Target, a bacterial DUF86 domain-containing protein: MQRKTAKYLEDIREAAAAIREFVSGRSLADYRCDAMMRSAVERKFEIIGEAVRRIAAHDPETAARIGDQGRIISFRNVLIHGYDLIDDDEVWRVIHDHLPQLESDIGELLSGK
Starting binder, an antibody Fv with a heavy and a light variable domain: VH: QVQLQESGPGLVAPSQSLSITCTVSGFSLTDHNVNWVRQPPGKGLEWLGMIDHDGETFYNSALKSRLSISKDNSKSQVFLKMNSLHTDDTARYYCARDDGTLIVYWGQGTTLTVSS VL: DIVLTQSPASLSASVGETVTITCRASGNIFIDLAWYQQKQGKSPQLLVYYANRLEDGVPSRFSGSGSGTQYSLKINSLQPEDFGSYYCQHNLEIPYTFGGGTKLEIK

The predicted pose of the binder on its target:
């Protein structure tokens, strides 16, 4: 694992933890009604997607061990350009259906596996 | 208002090096990425590489050993260098700004001819 | 690297006709595909981004569609200014590769 890759993996882990903290104890209804929480979550997903994109560019062997890397990068691309493409319910679904696997993959990579 | 303009030597001999400058206006190089794309006469577009807002560089894997991209933020200039030129490197060279990942703003391009 | 295969490589059509150009990706690029128009002697210009969204100022006779690995650009009721070359490009991950291009010529 390259030294830059370890930094990017740490950035992903920190951003994922922040998303968990932001939405802790909250519902989809809360998410729909809280623009500050939505902006904070979206920003963290942008960080995650950028880090994955950089890992994929510099260290493709490590990137191959991140499940759904293409979806994560594509999600970041939409968030950057698309106010009208952002579906709050989809973001909420990503938090609950996809973020846990990402966290698991990152944890394994950082542990040296 | 966003503008990019390429300038280069026009004609270069084989085995020599190319240096092309992209001068930008209407935006800061610390906020946006700049891509390089070339097009041989009568052929398609080929992405060469990019320098991001933080100065990190990314290259076309087939050309990486010959390419170098750098910038001077204070002069609003991005530089493309290519070593060991071949006649196959004859092309129009563009610099272009992306808005995250999407290339929107293109320079007019500058033609490089590699010939003896 | 993701390879984009455009077809056809060239196409002749008359003003008023409807044409479709296709772009096939060697791997899933989700919706991260753009279409560019390039007129002779000019820089490429963005037409469509994220598979089906029109760039500001692009006539509504242009439309994009597709997802995953299969994409199309459709031009309804061709106008004289629509003749030129068309390129797809993905913007999912580096390198951002282009399709081989489609030259649209007047019949």
């Amino acid at each position: 694992m390259q030294r830059k890759t370890a930094k990017y993996l740490e950035d992903i882990r920190e951003a994922a933890a922040a998303i968990r903290e932001f939405v802790s104890g909250r519902s989809l209804a809360d998410y729909r009604c809280d623009a500050m929480m939505r902006s904070a979550v979206e920003r963290k997903f942008e960080i995650i997607g950028e880090a994955v994109r950089r890992i994929a560019a510099h260290d493709p062997e490590t990137a191959a061990r991140i499940g759904d890397q293409g979806r994560i990068i594509s999600f970041r691309n939409v968030l950057i350009h698309g106010y009208d493409l952002i579906d709050d319910d989809e973001v909420w679904r990503v938090i609950h259906d996809h973020l846990p696997q990402l966290e698991s993959d990152i944890g394994e990579l950082l542990s040296g596996k | 208002q966003v503008q990019l303009q390429e300038s280069g030597p026009g004609l270069v001999a084989p085995s020599q090096s190319l240096s092309i400058t992209c001068t930008v206006s209407g935006f800061s190089l610390t906020d946006h990425n700049v891509n390089w794309v070339r097009q041989p006469p009568g052929k398609g577009l080929e992405w060469l590489g990019m320098i991001d807002h933080d100065g990190e560089t990314f290259y076309n894997s087939a050309l990486k050993s010959r390419l170098s991209i750098s910038k001077d933020n204070s002069k609003s200039q991005v530089f493309l260098k290519m070593n060991s030129l071949h006649t196959d490197d004859t092309a129009r060279y563009y610099c272009a700004r992306d808005d995250g990942t999407l290339i929107v703003y293109w320079g007019q391009g500058t033609t490089l001819t590699v010939s003896s | 690297d993701i390879v984009l295969t455009q077809s056809p490589a060239s196409l002749s059509a008359s003003v008023g006709e409807t044409v479709t150009i296709t772009c096939r990706a060697s791997g899933n690029i989700f919706i991260d595909l753009a279409w560019y128009q390039q007129k002779q002697g000019k820089s490429p210009q963005l037409l469509v981004y994220y598979a089906n969204r029109l760039e500001d100022g692009v006539p509504s006779r242009f439309s994009g569609s597709g997802s995953g690995t299969q994409y199309s650009l459709k031009i309804n009721s061709l106008q004289p200014e629509d003749f030129g070359s068309y390129y797809c490009q993905h913007n999912l991950e580096i390198p951002y590769t282009f399709g081989g291009g489609t030259k649209l010529e007047i019949k």

The site on the target is almost entirely helical. One stretch carries R54, A57 and H58, with Y8 close by. Another runs from G70 through I73, S74, N77 and H81 to D84 and L85. The surface is mixed: basic around R54, small and greasy around A57 and I73, polar at S74 and N77. Binder residues are numbered sequentially along each chain, so the numbers may not match standard antibody schemes. Everything below, structures and binding effects alike, is computed; nothing has been measured.

In the starting model, the heavy chain covers the basic patch. Heavy D52 and E56 both form salt bridges with target R54, E56 also hydrogen-bonds to Y8 and H58, and heavy F58 lies against A57 and H58. Heavy D99 reaches H81 through a backbone hydrogen bond, and heavy T101 rests on N77. The light chain covers the other stretch. Light F30 sits over G70, R71 and S74, and light I31 meets V78. Light D32 hydrogen-bonds to S74 and N77, and light Y50 hydrogen-bonds to the backbone of N77. Light R53 pairs with target D84, light N91 uses its backbone to reach N77, light L92 fills in against I73 and S74, and light I94 touches A57. This is the first working design.

Step 1 makes the mutation light L92->R, and the variant is predicted to bind far more weakly. L92 sits in CDR-L3, where its side chain lies against I73 and S74. With arginine there, the model no longer places the complex with any confidence, so there are no new contacts to read. A likely reason is that a long, charged side chain is a poor replacement for a greasy one beside I73. The working design is unchanged.

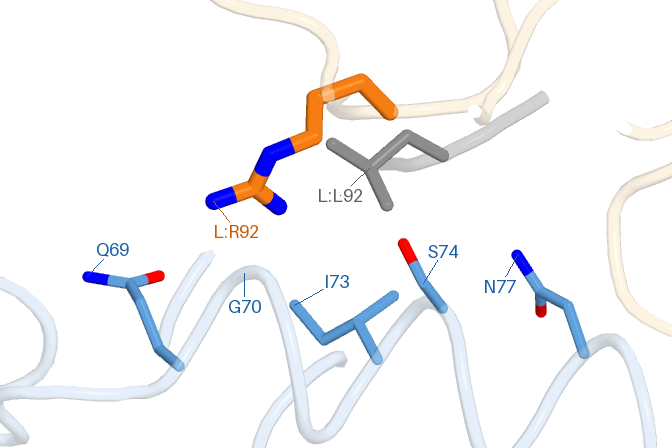
Close-up of light L92->R, with the old side chain gray, the new one orange and target residues Q69, G70, I73, S74 and N77 blue. Here and below, any dashes link polar atoms that lie close in one sampled model; only those that persist from model to model count as bonds in the text.

Step 2 tries light D32->H, which falls far behind in the prediction. D32, in CDR-L1, hydrogen-bonds to S74 and N77 and rests against S74. The histidine variant has no trustworthy modelled pose. Histidine is bulkier and lacks aspartate's negative charge, so it probably cannot stand in for the acid between these two polar residues. D32 stays.

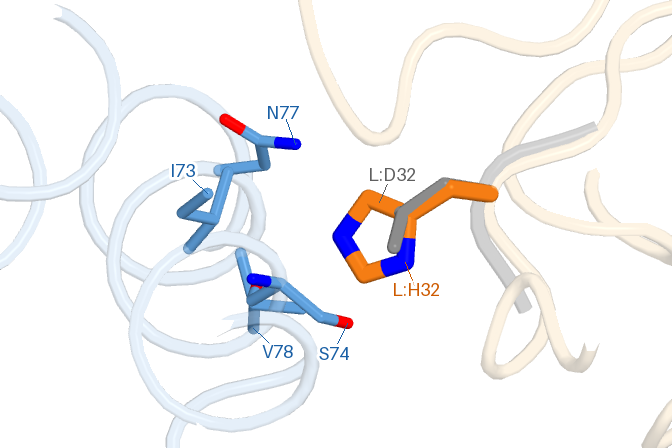
Close-up of light D32->H, laid onto the earlier design's pose, with target residues I73, S74, N77 and V78.

Step 3 returns to light 92 with the milder mutation L92->V, and again the predicted binding is far weaker. Valine is as greasy as leucine but smaller, and still the modelled complex loses its definition. The inference is that this spot against I73 and S74 needs leucine's size as well as its greasiness. Leucine is kept.

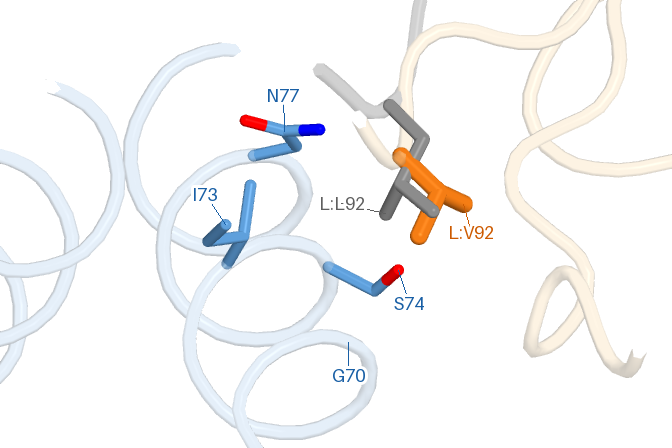
Close-up of light L92->V beside target residues G70, I73, S74 and N77.

Step 4 shortens an acid in CDR-H2, heavy E56->D, and the prediction hardly moves. E56 bridges to R54, hydrogen-bonds to Y8 and H58, and rests on H58. Aspartate gives up the Y8 and H58 contacts but keeps the salt bridge to R54 and adds one to K4. One charge contact plausibly makes up for the lost hydrogen bonds. With no gain, the mutation is not carried forward.

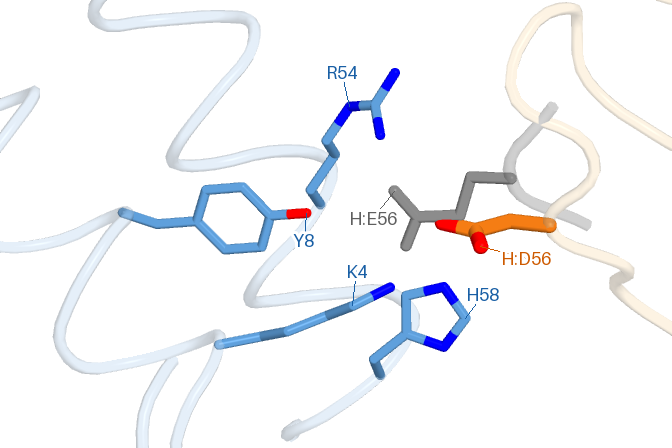
Close-up of heavy E56->D with target residues K4, Y8, R54 and H58.

Step 5 reverses a charge, heavy D52->R, and the variant is predicted to bind far more weakly. D52 also sits in CDR-H2, in a salt bridge with R54. Arginine would set positive against positive there, which probably explains why the model finds no dependable pose. D52 remains.

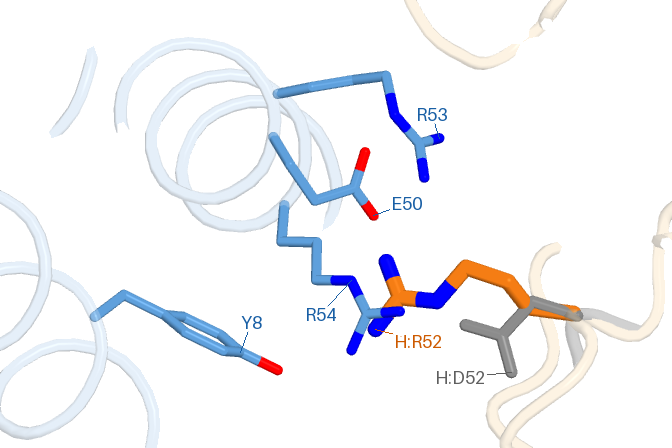
Close-up of heavy D52->R, laid onto the earlier design's pose, with target residues Y8, E50, R53 and R54.

Step 6 swaps one greasy CDR-L3 side chain for another, light I94->M, and comes out level with the working design. Isoleucine touches A57; methionine shifts to the target's R53. Elsewhere, heavy D54 gains a salt bridge with R54, and the backbones of heavy G100 and T101 gain hydrogen bonds to R76 and H81, while light R53 loses its salt bridge with D84. These changes seem to offset one another. Isoleucine stays.

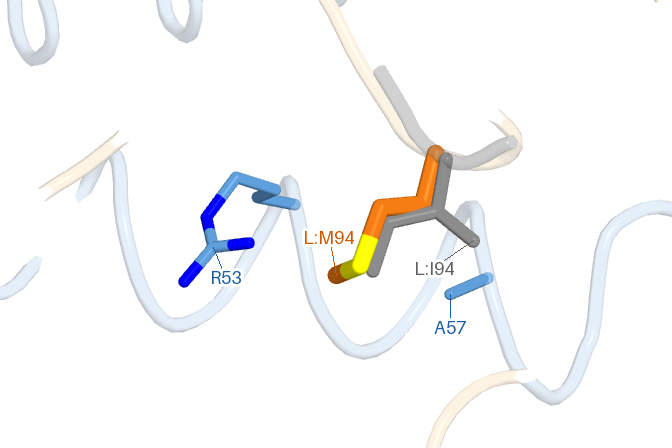
Close-up of light I94->M with target residues R53 and A57.

Step 7 makes the mutation heavy M50->L, with no real difference in predicted binding. M50 only grazes the target's R53, and leucine makes no lasting contact at all. Around it, heavy D54 picks up a salt bridge with R54, and heavy L102 and light Y49 settle against H81, while light I94 leaves A57. Exchanging two greasy residues at a spot with so little contact would be expected to matter little. The working design keeps M50.

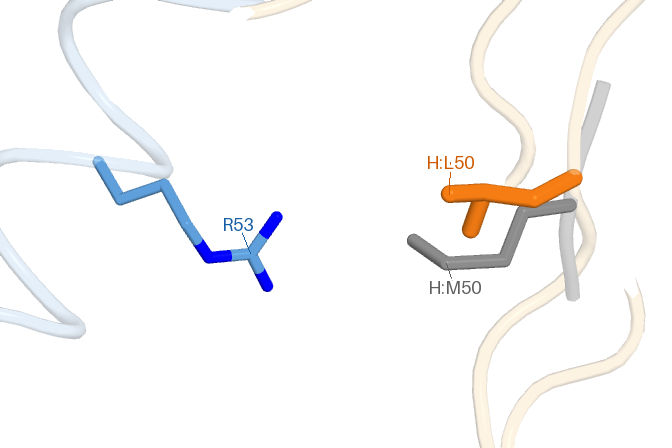
Close-up of heavy M50->L with target residue R53.

Step 8 trims light N91->S in CDR-L3, and the prediction is again about even. N91 reaches N77 through its backbone, and serine does the same. Since the side chain is not what makes this contact, a smaller polar one is plausibly tolerated. Asparagine is retained.

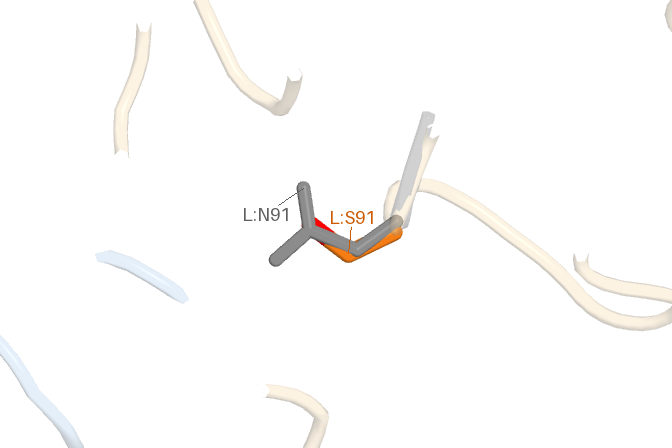
Close-up of light N91->S, where no target residue is near enough to be drawn.

Step 9 adds an acid to CDR-H2, heavy T57->E, and the variant is predicted to bind more tightly. Threonine only skims H58, and glutamate does no more. The visible change is next door, where heavy D54 now forms a salt bridge with R54. That cannot be the whole story, because the same bridge appeared in steps 6 and 7 without any gain. Another negative charge near a basic patch may help in a general way, but the contacts do not settle it. Heavy E57 is carried forward into the working design.

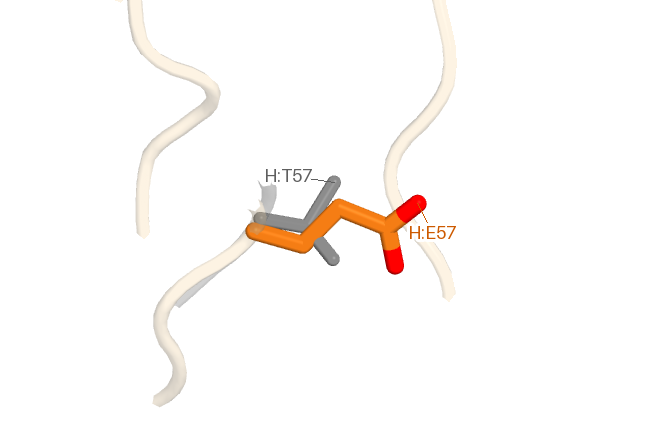
Close-up of heavy T57->E, where no target residue is near enough to be drawn.

Step 10 takes the mutation light Y96->M, which comes out behind in the prediction. In the working design Y96, in CDR-L3, hydrogen-bonds to the target's R53. Methionine has no hydroxyl and makes no steady contact. Heavy E56 also loses its bridge to R54 and light D32 its contacts with S74, while light N91 gains a hydrogen bond to R53 and heavy G100 and T101 gain contacts with R76 and H81. The loss of a polar partner for R53 probably contributes. Y96 stays.

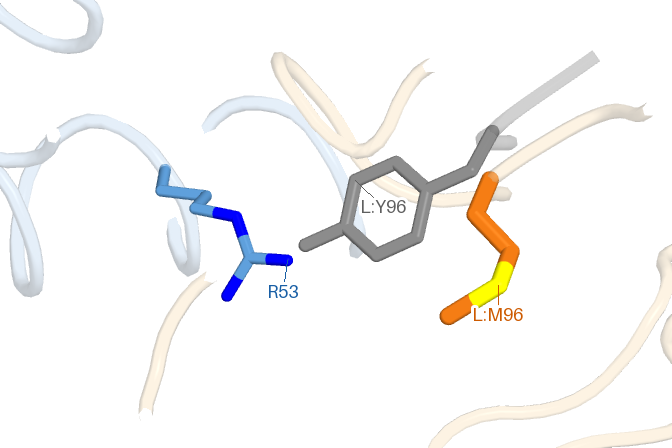
Close-up of light Y96->M with target residue R53.

Step 11 revisits light 91 with N91->H, and this variant is predicted to bind more weakly. The backbone hydrogen bond to N77 survives, as it did with serine, and light E93 now rests on I73. What disappears is the hydrogen bond from light Y96 to R53. Histidine's bulk may disturb its neighbors where serine's small side chain did not. Asparagine is kept.

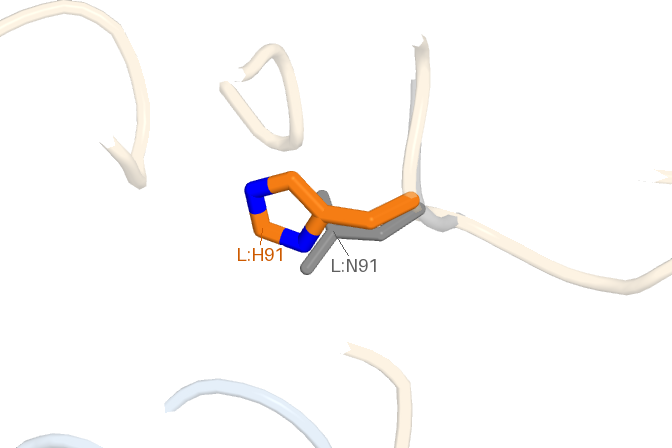
Close-up of light N91->H, where no target residue is near enough to be drawn.

Step 12 lengthens an acid in CDR-H3, heavy D98->E, and predicted binding stays about the same. Neither residue holds a steady contact with the target. Light Y49 gains H81, but light R53 loses D84, light I94 loses A57 and light Y96 loses R53. The contacts do not explain why those losses cost so little. D98 remains.

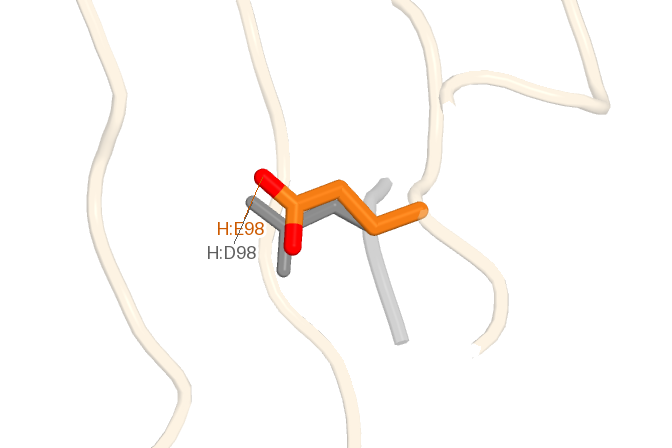
Close-up of heavy D98->E, where no target residue is near enough to be drawn.

Step 13 tests light L92->H, and the variant trails the working design in the prediction. Histidine still lies against I73 and now G70, but leaves S74. Heavy T101 gains a hydrogen bond to N77, light I31 meets V78 and light D32 rests on N77, yet the balance is negative. A more polar ring is probably a weaker match than leucine for this greasy spot. Leucine holds its place.

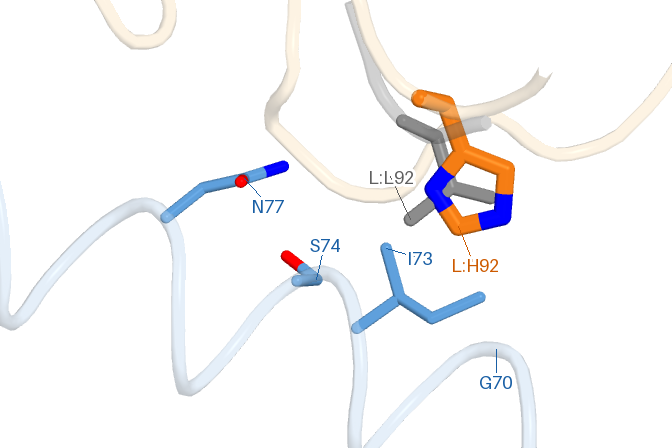
Close-up of light L92->H with target residues G70, I73, S74 and N77.

Step 14 moves one residue along, light E93->Y, and comes out ahead in the prediction. Glutamate only skims Q69 and I73. Tyrosine lies against G70 and I73, and its side chain hydrogen-bonds to the backbone of G70; heavy D99 also settles against H81. A large aromatic side chain that can still hydrogen-bond plausibly suits this spot better than a charged one. Light Y93 joins heavy E57 in the working design.

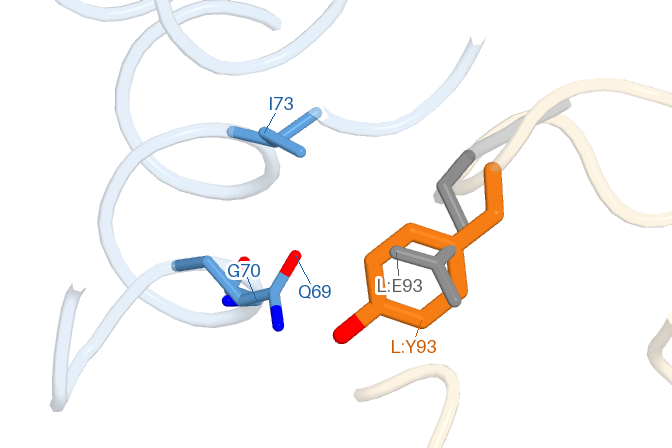
Close-up of light E93->Y with target residues Q69, G70 and I73.

Step 15 makes the mutation heavy D99->E in CDR-H3, with no clear change in predicted binding. D99 makes a backbone hydrogen bond to H81 and rests against it; glutamate keeps only the second contact. Keeping the negative charge beside H81 may be enough to hold the level. D99 stays.

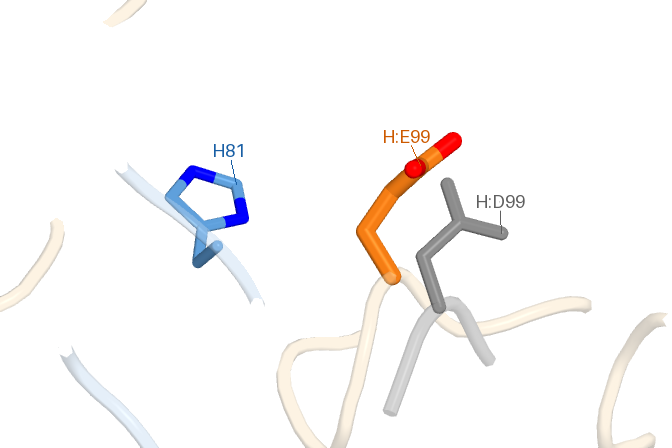
Close-up of heavy D99->E with target residue H81.

The best design is therefore the starting antibody with two mutations, heavy T57->E and light E93->Y. It is predicted to bind far more tightly than the start, though its modelled interface deserves only moderate confidence.

Final binder: VH: QVQLQESGPGLVAPSQSLSITCTVSGFSLTDHNVNWVRQPPGKGLEWLGMIDHDGEEFYNSALKSRLSISKDNSKSQVFLKMNSLHTDDTARYYCARDDGTLIVYWGQGTTLTVSS VL: DIVLTQSPASLSASVGETVTITCRASGNIFIDLAWYQQKQGKSPQLLVYYANRLEDGVPSRFSGSGSGTQYSLKINSLQPEDFGSYYCQHNLYIPYTFGGGTKLEIK

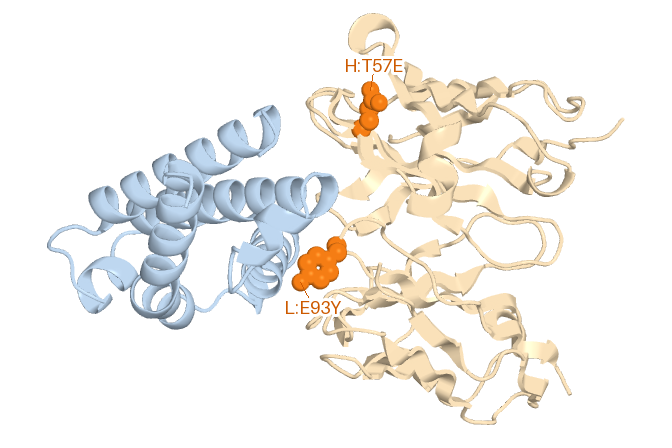
The whole final complex, with the target pale blue, the binder pale orange and the side chains that differ from the start shown as orange spheres.

This target appears to want an acidic heavy chain facing R54. The predictions favor aspartate at heavy 52 and speak strongly against arginine there. They accept either acid at heavy 56, and they favor glutamate at heavy 57, although no direct contact explains that gain.

On the light chain, position 92 is the most demanding: leucine is favored over arginine, valine and histidine, so both size and greasiness seem to count beside I73. Next to it, tyrosine at 93 is favored for covering G70 and I73. Aspartate at light 32 is favored over histidine for its contacts with S74 and N77. Tyrosine at light 96 is favored over methionine, probably in part for its hydrogen bond to the target's R53, though step 12 loses that bond at no clear cost. At light 91 the backbone does the work, so serine passes where histidine does not.

Some positions look forgiving, at least to close relatives: methionine or leucine at heavy 50, aspartate or glutamate at heavy 98 and 99, isoleucine or methionine at light 94. Heavy F58 and light F30, Y50 and R53 make substantial modelled contacts but were never varied, so their importance is still an assumption. What the predictions advise against is positive charge facing R54, a charged, polar or shortened side chain at light 92, and reading any single new contact as proof of tighter binding.